# Substitutions in a nanobody against a yeast DNA methyltransferase

The binder covers a patch of helices and loops, where small and nonpolar side chains lie among charged ones. The target is 6-O-methylguanine-DNA methyltransferase from Saccharomycetales, and the binder is a 119-residue nanobody. All structures and binding changes here are computed, with nothing measured at the bench.

Target sequence: MNLDDEKKAFHYAVYDTVSRIPHGNVTTYGHIAYLIGRPQNSRQVGSSLKHLRYIRERLNQEGAGLGEVPWWRVVNSAGIISPRNFGEFEQATLLRGEGVVVSERHKMDLEQYGWFPDDVE

Starting binder: QVQLVESGGGLVQAGGSLRLSCTASGRTLRGANRAWFRQAPGKEREFLATVFWFTSSAYYMDSVKGRFTISRDKGKNTVYLQMDSLKPEDTAVYYCTADSPRGSDLEYWGQGTQVTVSS

The predicted pose of the binder on its target:
């Protein structure tokens, strides 16, 4: 995948913002899109996280300095782990390891575990 | 009515520093991401850096990374570009921009501020 400057900036913002989700909390693809000023781009947030390993490596080759990105802390608006993420079983395991109650249907309580700030200082 | 007003340009010696400011007016710009561009005589406009308004994340082009720092002050609705280790090649008109918080299809541009770096 070849990146242009606009796409690189978008991916950087996604990963930096996801890195701020606290341990034991989740947010939604739509809320990440809101925080980065692209509220209509929740699908593109999902795509960015799907390709995280490749894109983060490319950004870091250019000096972005991105650390671990806790991709497993992002779920859909219903509080359900997206089946399009090939690691949905792994995601549930990671969340349960952080103390998040995840049902057998891969659903969790966004009122209890949700992280939905208006901004991140 | 939407306005972006740049300031802080001027003449500086090579190796020197300048700080540009860009203050936005209008409710539609309050949460918009900000960027800096420049245009040297006879050249295409060049993207330099962006700051994401709600997260303060900053992304830089390689040509300025390590020398320029973008930042914002939400209370003043202002974005800054701190330019250090300036070179004659940095001579250009510098523009701040803002995207609509609702999408990337609408861009607002300031009038520009001249930066001249003498050798």
């Amino acid at each position: 995948m070849n990146l242009d400057d606009e796409k690189k900036a978008f991916h950087y913002a996604v990963y930096d913002t996801v890195s701020r989700i606290p341990h034991g909390n989740v947010t939604t693809y739509g809320h990440i899109a809101y925080l980065i000023g692209r509220p209509q781009n929740s699908r593109q947030v999902g795509s960015s996280l799907k390709h995280l390993r490749y894109i983060r490596e490319r950004l870091n080759q250019e000096g972005a300095g991105l650390g671990e990105v806790p991709w497993w802390r992002v779920v859909n608006s219903a509080g359900i782990i997206s089946p399009r993420n090939f690691g949905e079983f792994e995601q549930a395991t990671l969340l349960r390891g952080e103390g998040v109650v995840v049902s057998e249907r891969h659903k969790m309580d966004l009122e209890q575990y949700g992280w939905f700030p208006d901004d991140v200082e | 009515q939407v306005q972006l007003v740049e300031s802080g340009g001027g003449l500086v010696q090579a190796g020197g520093s300048l700080r540009l400011s860009c203050t936005a007016s209008g409710r539609t710009l309050r949460g918009a991401n900000r960027a800096w561009f420049r245009q040297a005589p006879g050249k295409e406009r060049e993207f330099l850096a962006t700051v994401f308004w709600f997260t303060s994340s900053a992304y830089y082009m390689d040509s300025v990374k390590g020398r320029f720092t973008i930042s914002r002050d939400k209370g003043k609705n202002t974005v800054y570009l701190q330019m250090d280790s300036l070179k004659p090649e940095d001579t250009a008109v510098y523009y701040c921009t803002a995207d609509s918080p609702r999408g990337s299809d609408l861009e607002y541009w300031g009038q520009g501020t001249q930066v001249t770096v003498s050798s």

Numbering is sequential along each chain, not by an antibody scheme. Each trial makes substitutions in the template, the best binder so far.

## Asn33Tyr/Pro101Arg/Arg102Pro

Q: Would Asn33Tyr/Pro101Arg/Arg102Pro hurt binding?

A: Yes, it is predicted to hurt badly. In CDR1, Asn33 hydrogen-bonds to the backbone of target Ile36, while CDR3's Pro101 and Arg102 skim the loop beyond it. The variant has no reliable placement, and no single substitution can be blamed.

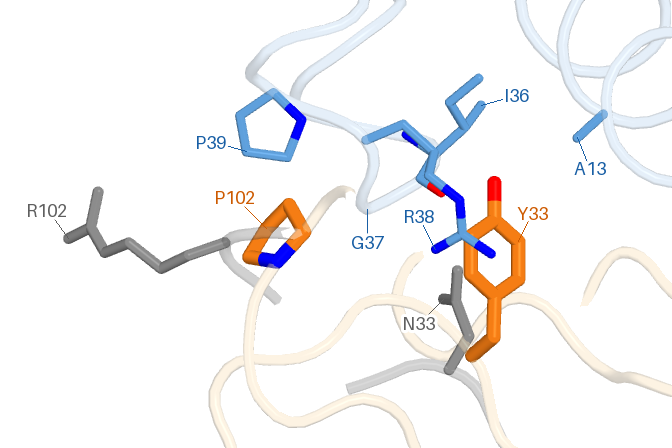
Asn33Tyr and Arg102Pro overlaid on the template's pose near target Ile36, Arg38 and Pro39, with old side chains gray, new ones orange and target residues blue. Dashes in these pictures mark polar contacts in a single prediction; only those that persist from model to model count as bonds in the text.

## Ala58Leu

Q: Does Ala58Leu tend to improve or spoil binding?

A: It is predicted to spoil it severely. Ala58 in CDR2 only grazes target Tyr12, yet with leucine the docking becomes uncertain. So light a contact does not explain the loss.

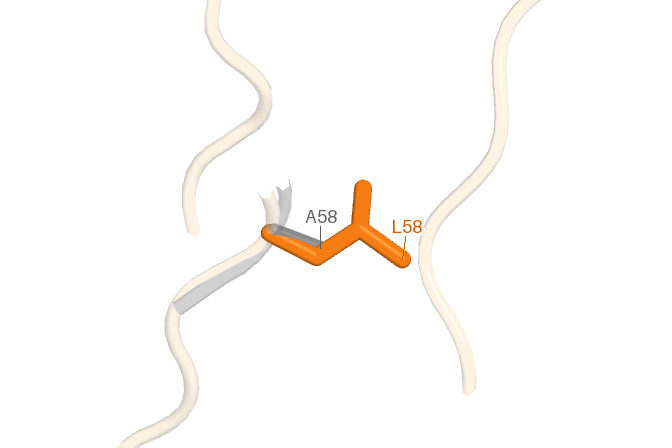
Ala58Leu, with no target residue near enough to draw.

## Asn33Met/Phe54Val/Ser57Asp

Q: If built, would Asn33Met/Phe54Val/Ser57Asp beat the template?

A: Probably not; its predicted binding falls far short, with no dependable pose. Besides replacing Asn33, it shrinks CDR2's Phe54, which rests on target Leu35 and Asp119. Ser57 hydrogen-bonds to target Asp16 and Arg20, and an aspartate there might repel Asp16.

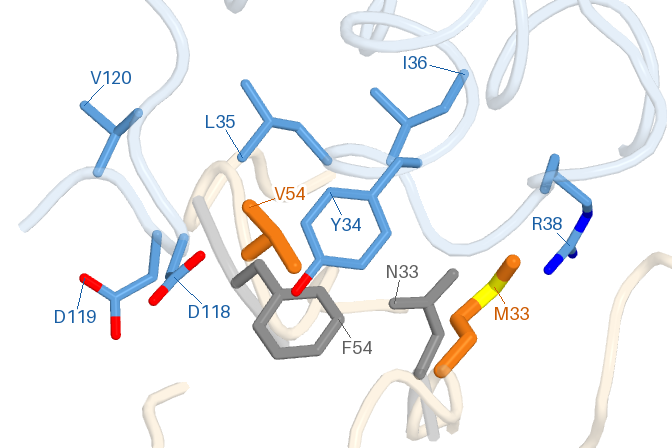
Phe54Val and Asn33Met overlaid on the template's pose near target Leu35, Ile36 and Asp119.

## Phe52Leu/Arg102Glu

Q: Would Phe52Leu/Arg102Glu bind better or worse than the template?

A: Far worse, by prediction, and no clear pose emerges. Phe52 in CDR2 covers target Ala9, Ala13 and Ile36. Leucine may fit this nonpolar patch poorly, though the charge reversal at binder position 102 could also matter.

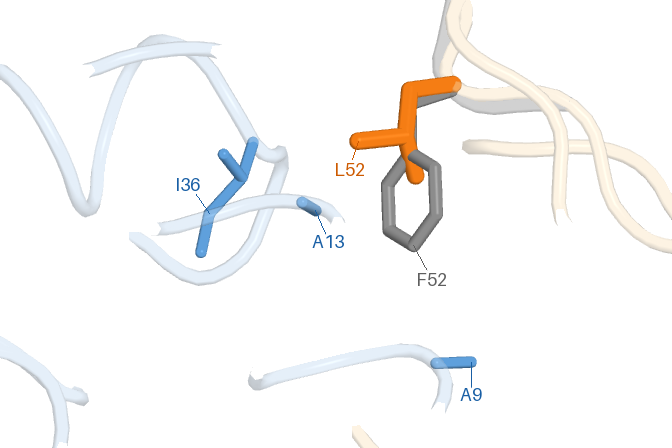
Phe52Leu overlaid on the template's pose by target Ala9, Ala13 and Ile36.

## Asp99Gln

Q: Would Asp99Gln weaken the binder's hold?

A: No, it is expected to help, and it joins the template. Asp99 in CDR3 forms a salt bridge with target Arg38, whereas glutamine makes no lasting contact. Binder Pro101 now leans on target Pro39, so the loop may settle better without the bridge.

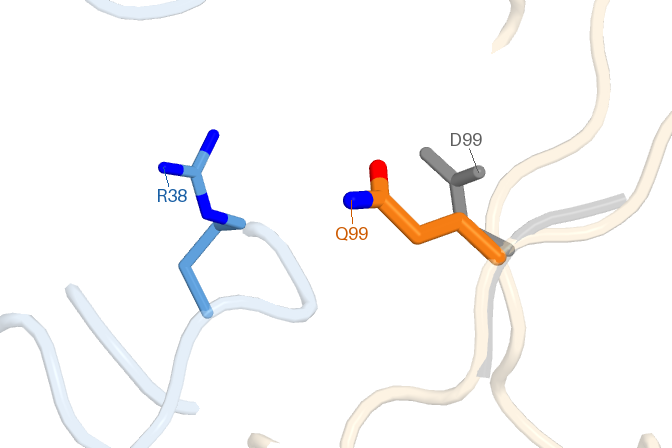
Asp99Gln beside target Arg38.

## Phe52Tyr

Q: Does Phe52Tyr improve or spoil binding?

A: It is predicted to spoil it badly, leaving the placement uncertain. Tyrosine adds only a hydroxyl, but that group may be awkward to accommodate against nonpolar target Ala9, Ala13 and Ile36.

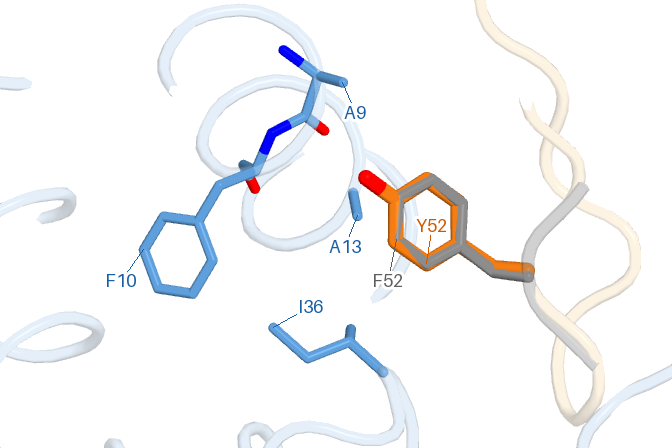
Phe52Tyr among target Ala9, Phe10, Ala13 and Ile36.

## Phe54Lys/Ala58Tyr

Q: Would a Phe54Lys/Ala58Tyr variant outdo the template?

A: Probably not; its modelled binding falls short. Lys54 keeps phenylalanine's packing on target Tyr34 and Leu35, adding a hydrogen bond to Tyr34 and a salt bridge with target Asp119. Tyr58 merely brushes target Tyr12. Possibly outweighing the gains, binder Pro101 loses its packing, and binder Asp62 and Glu107 sit near like-charged target Glu62 and Glu6.

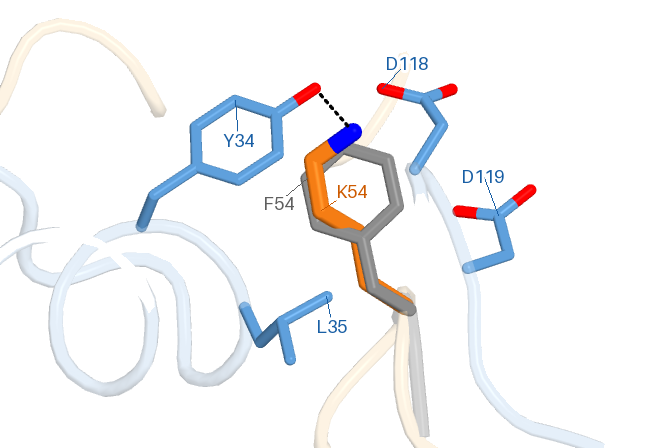
Phe54Lys near target Tyr34, Leu35 and Asp119.

## Phe54Arg

Q: Would Phe54Arg bind better or worse?

A: Better, the prediction says, and it is carried forward. Arginine retains the packing on target Tyr34 and Leu35 and the backbone hydrogen bond with target Val120. It also hydrogen-bonds to Tyr34 and pairs with target Asp119. Lysine made these contacts too, so they are not the whole explanation.

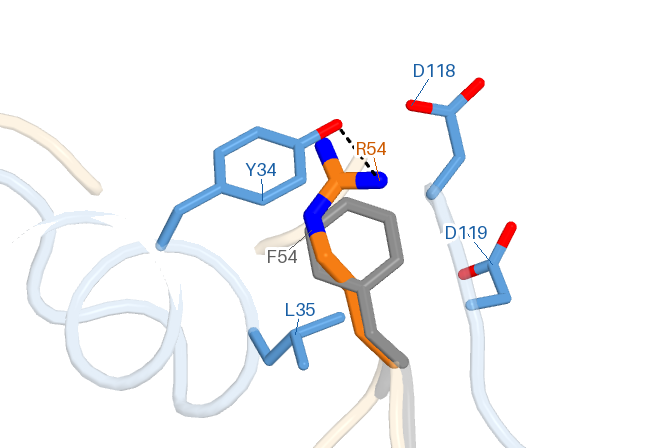
Phe54Arg near target Tyr34, Leu35 and Asp119.

## Tyr59Val

Q: Would Tyr59Val harm binding?

A: Yes, a large loss is predicted. Tyr59 in CDR2 lies across target Lys8, Ala9 and Tyr12. Valine no longer reaches Tyr12 and the binder docks differently, suggesting that the ring helps set the pose.

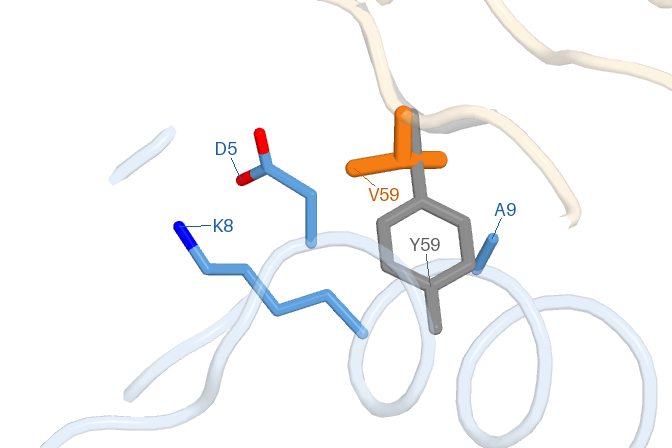
Tyr59Val near target Asp5, Lys8 and Ala9, with the old binder overlaid on the new pose.

## Phe52Met

Q: Does Phe52Met tend to help or spoil binding?

A: Neither, in the prediction, so Phe52 stays. Flexible, nonpolar methionine still covers target Ala13 and Ile36, apparently enough, though it misses Ala9. Binder Ser57 loses its bond to target Arg20, and binder Asp62 nears target Glu62, at no evident net cost.

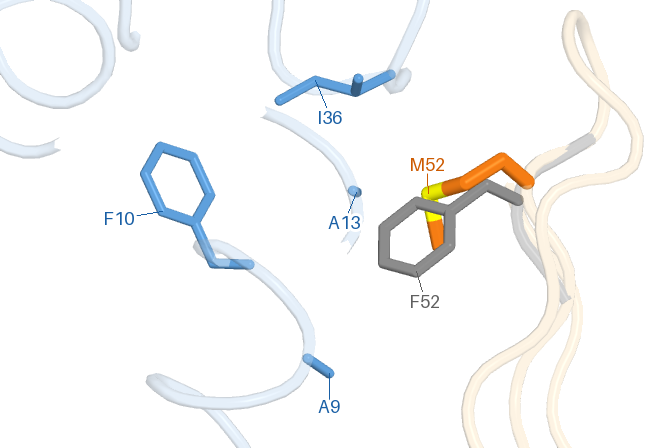
Phe52Met among target Ala9, Phe10, Ala13 and Ile36.

## Arg54Lys

Q: If made, would Arg54Lys beat the template?

A: Probably not; it is expected to bind less well. Lysine keeps the packing and hydrogen bonds, but here touches target Asp119 without a salt bridge. Binder Lys74 also loses its bridge to target Glu121. Arginine's longer reach and broader charged tip may suit this acidic tail better.

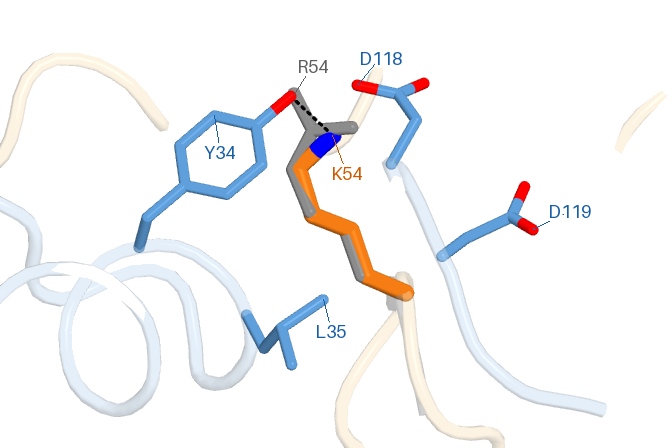
Arg54Lys near target Tyr34, Leu35 and Asp119.

## Tyr59Asn

Q: Would Tyr59Asn bind better or worse than the template?

A: Much worse, as modelled, with no trustworthy pose. Small, polar asparagine probably cannot replace the ring's broad contact with target Lys8, Ala9 and Tyr12.

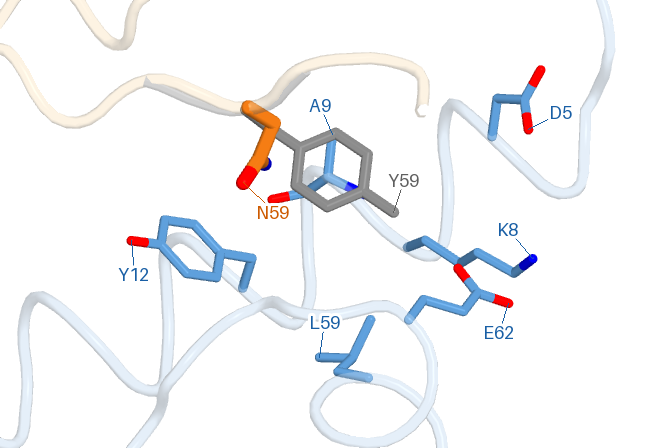
Tyr59Asn overlaid on the template's pose near target Lys8, Ala9 and Tyr12.

## Thr55Tyr/Ser56Asp

Q: Would Thr55Tyr/Ser56Asp hurt binding?

A: Yes, predicted binding drops steeply and the docking is unresolved. In CDR2, Thr55 sits against target Leu35 while its backbone hydrogen-bonds to target Arg20; Ser56 skims Arg20 and target Val120. Tyrosine may be too bulky, or aspartate unwelcome near the acidic tail.

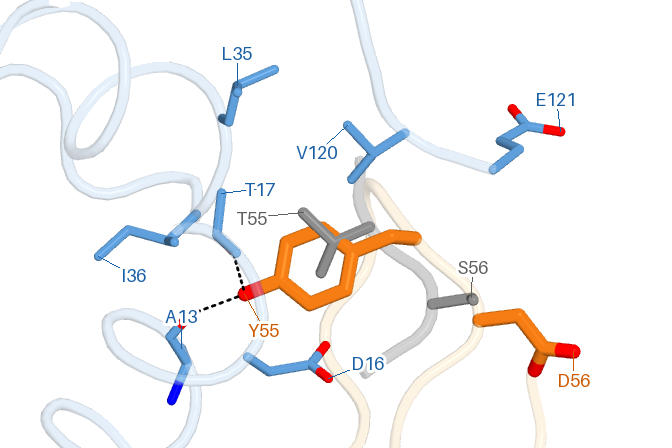
Thr55Tyr and Ser56Asp overlaid near target Asp16, Leu35, Val120 and Glu121.

## Thr55Arg

Q: Does Thr55Arg improve or spoil binding?

A: It is expected to spoil it greatly, and no convincing pose remains. A long, positive side chain probably fits poorly in threonine's place by target Leu35 and Arg20.

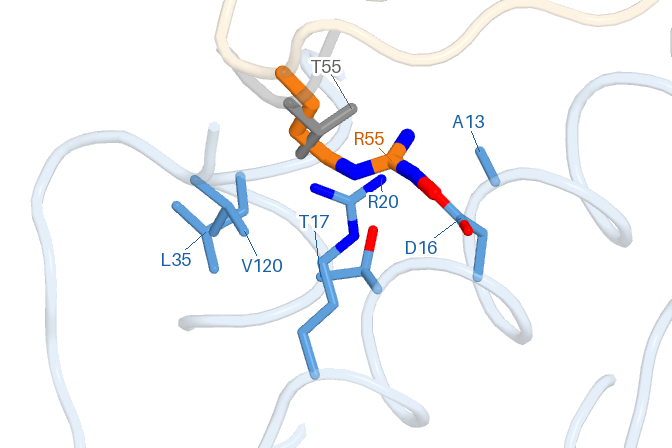
Thr55Arg near target Asp16, Arg20, Leu35 and Val120.

## Gly31Leu/Pro101Val

Q: Would a Gly31Leu/Pro101Val variant surpass the template?

A: Probably not; they are predicted to be even, and the template is unchanged. CDR1's Gly31 grazes target Gly37, and leucine makes no persistent contact. Val101, like proline, lightly touches target Gly37 and Pro39. These edge contacts seem to matter little.

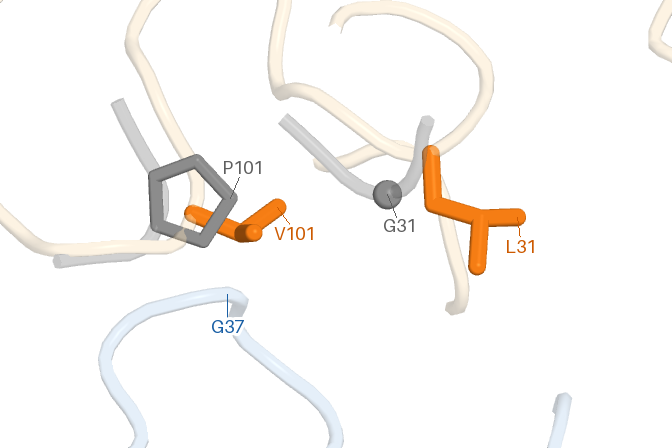
Pro101Val and Gly31Leu near target Gly37.

## Thr55Ile/Glu107Lys

Q: Would Thr55Ile/Glu107Lys bind better or worse?

A: Better, by prediction, and both enter the template. Ile55 keeps the backbone bond to target Arg20 and extends its packing from target Leu35 to Ala13 and Val120. In CDR3, Lys107 turns a like-charge encounter with target Glu6 into a salt bridge. Either could drive the gain, which comes despite lost contacts between binder Phe52 and target Ile36, and binder Ser57 and target Arg20.

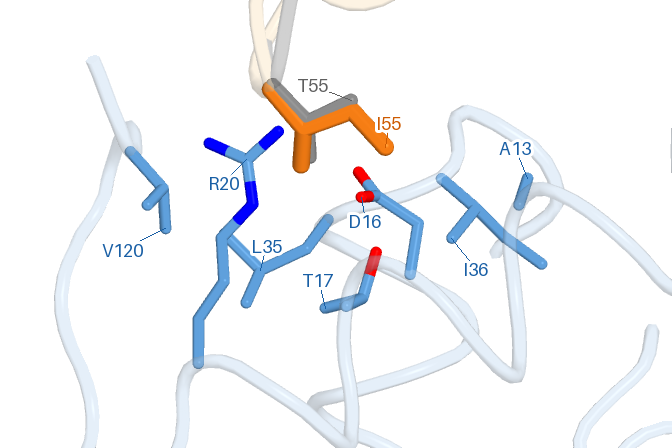
Thr55Ile among target Ala13, Arg20, Leu35 and Val120.

## Phe52Tyr/Ser56Gly/Ser104Thr

Q: Would Phe52Tyr/Ser56Gly/Ser104Thr loosen the binder's grip?

A: Yes, it is predicted to. Tyr52 hydrogen-bonds to the backbone of target Ala9 and adds packing on target Ile36. Gly56 gives up light contact with target Val120 and Glu121, and CDR3 position 104 makes no stable contact either way. These contacts leave the loss unexplained, though tyrosine also fared poorly alone.

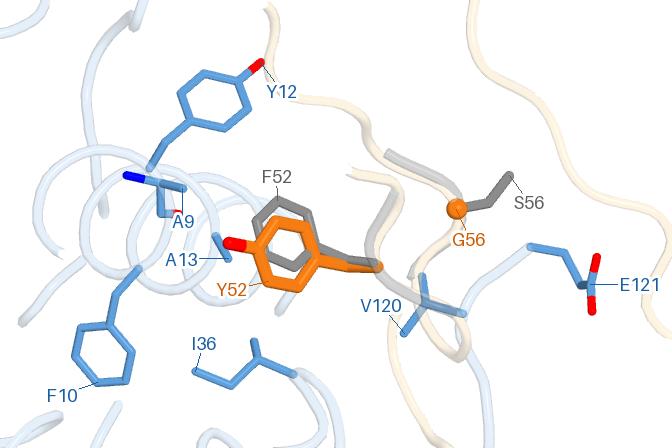
Phe52Tyr and Ser56Gly near target Ala9, Ala13, Ile36 and Val120.

## Phe52Lys

Q: Does Phe52Lys tend to improve or spoil binding?

A: It is predicted to spoil it sharply, with no settled pose. Replacing the ring on target Ala9 and Ala13 with lysine probably buries a charge without a partner.

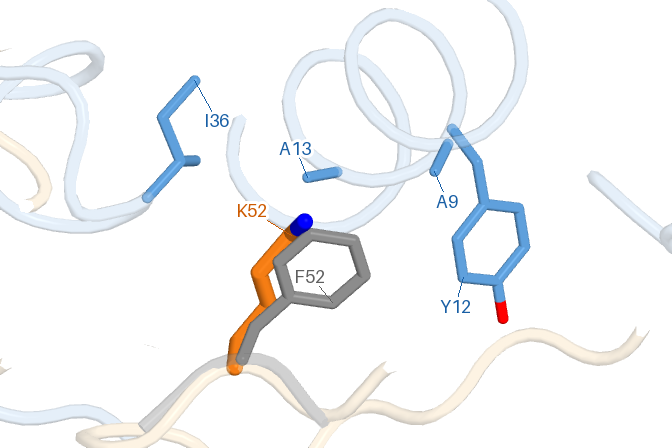
Phe52Lys overlaid on the template's pose near target Ala9, Tyr12, Ala13 and Ile36.

## Ile55Val/Ser57Thr/Ala58Thr

Q: If built, would Ile55Val/Ser57Thr/Ala58Thr beat the template?

A: Most likely; predicted binding improves, and all three are kept. Val55 lets go of target Ala13 but holds Leu35, Val120 and Arg20. Where Ser57 bonded only to target Asp16, Thr57 bonds to Arg20 too and packs against target Tyr12, Ala13 and Asp16. Thr58 just brushes Tyr12. Binder Phe47 meets target Asp5, and binder Phe52 regains target Ile36. Valine may make room for threonine's methyl group, but no substitution is tested alone.

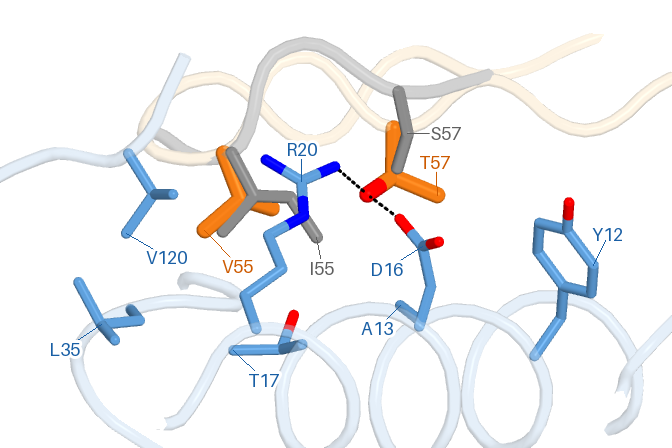
Ile55Val and Ser57Thr near target Tyr12, Ala13, Asp16, Arg20 and Leu35.

## The resulting binder

The best design carries Phe54Arg/Thr55Val/Ser57Thr/Ala58Thr/Asp99Gln/Glu107Lys. It is predicted to bind far better than the starting binder, with a confidently modelled interface.

Final binder: QVQLVESGGGLVQAGGSLRLSCTASGRTLRGANRAWFRQAPGKEREFLATVFWRVSTTYYMDSVKGRFTISRDKGKNTVYLQMDSLKPEDTAVYYCTAQSPRGSDLKYWGQGTQVTVSS

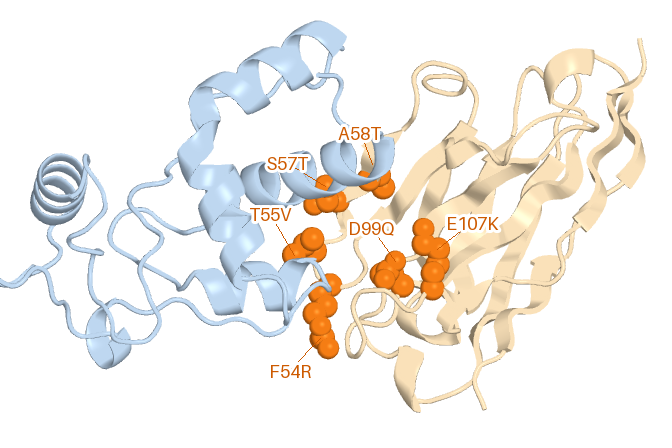
The final complex, with the target pale blue, the binder pale orange and side chains that differ from the start as orange spheres.

## What this target wants

The predictions favor an interface carried by CDR2. Binder position 52 suits phenylalanine, or methionine, over target Ala9, Ala13 and Ile36, and position 59 suits tyrosine across target Lys8, Ala9 and Tyr12. At 54, arginine combines packing on target Tyr34 and Leu35 with a salt bridge to Asp119. Though tested only in combinations, a compact, branched, nonpolar residue at 55 appears to suit target Leu35 and Val120, and threonine at 57 to suit target Asp16 and Arg20.

Around this core, the favored design keeps Asn33 on the target's backbone and has neutral glutamine at 99. Binder Arg72, Lys74 and Lys107 pair with target Glu121, Asp119 and Glu6, respectively.

The predictions disfavor tyrosine or lysine at binder position 52, arginine and possibly other bulky residues at 55, leucine at 58 and small residues at 59. They also suggest keeping acidic side chains away from the target's acidic rim.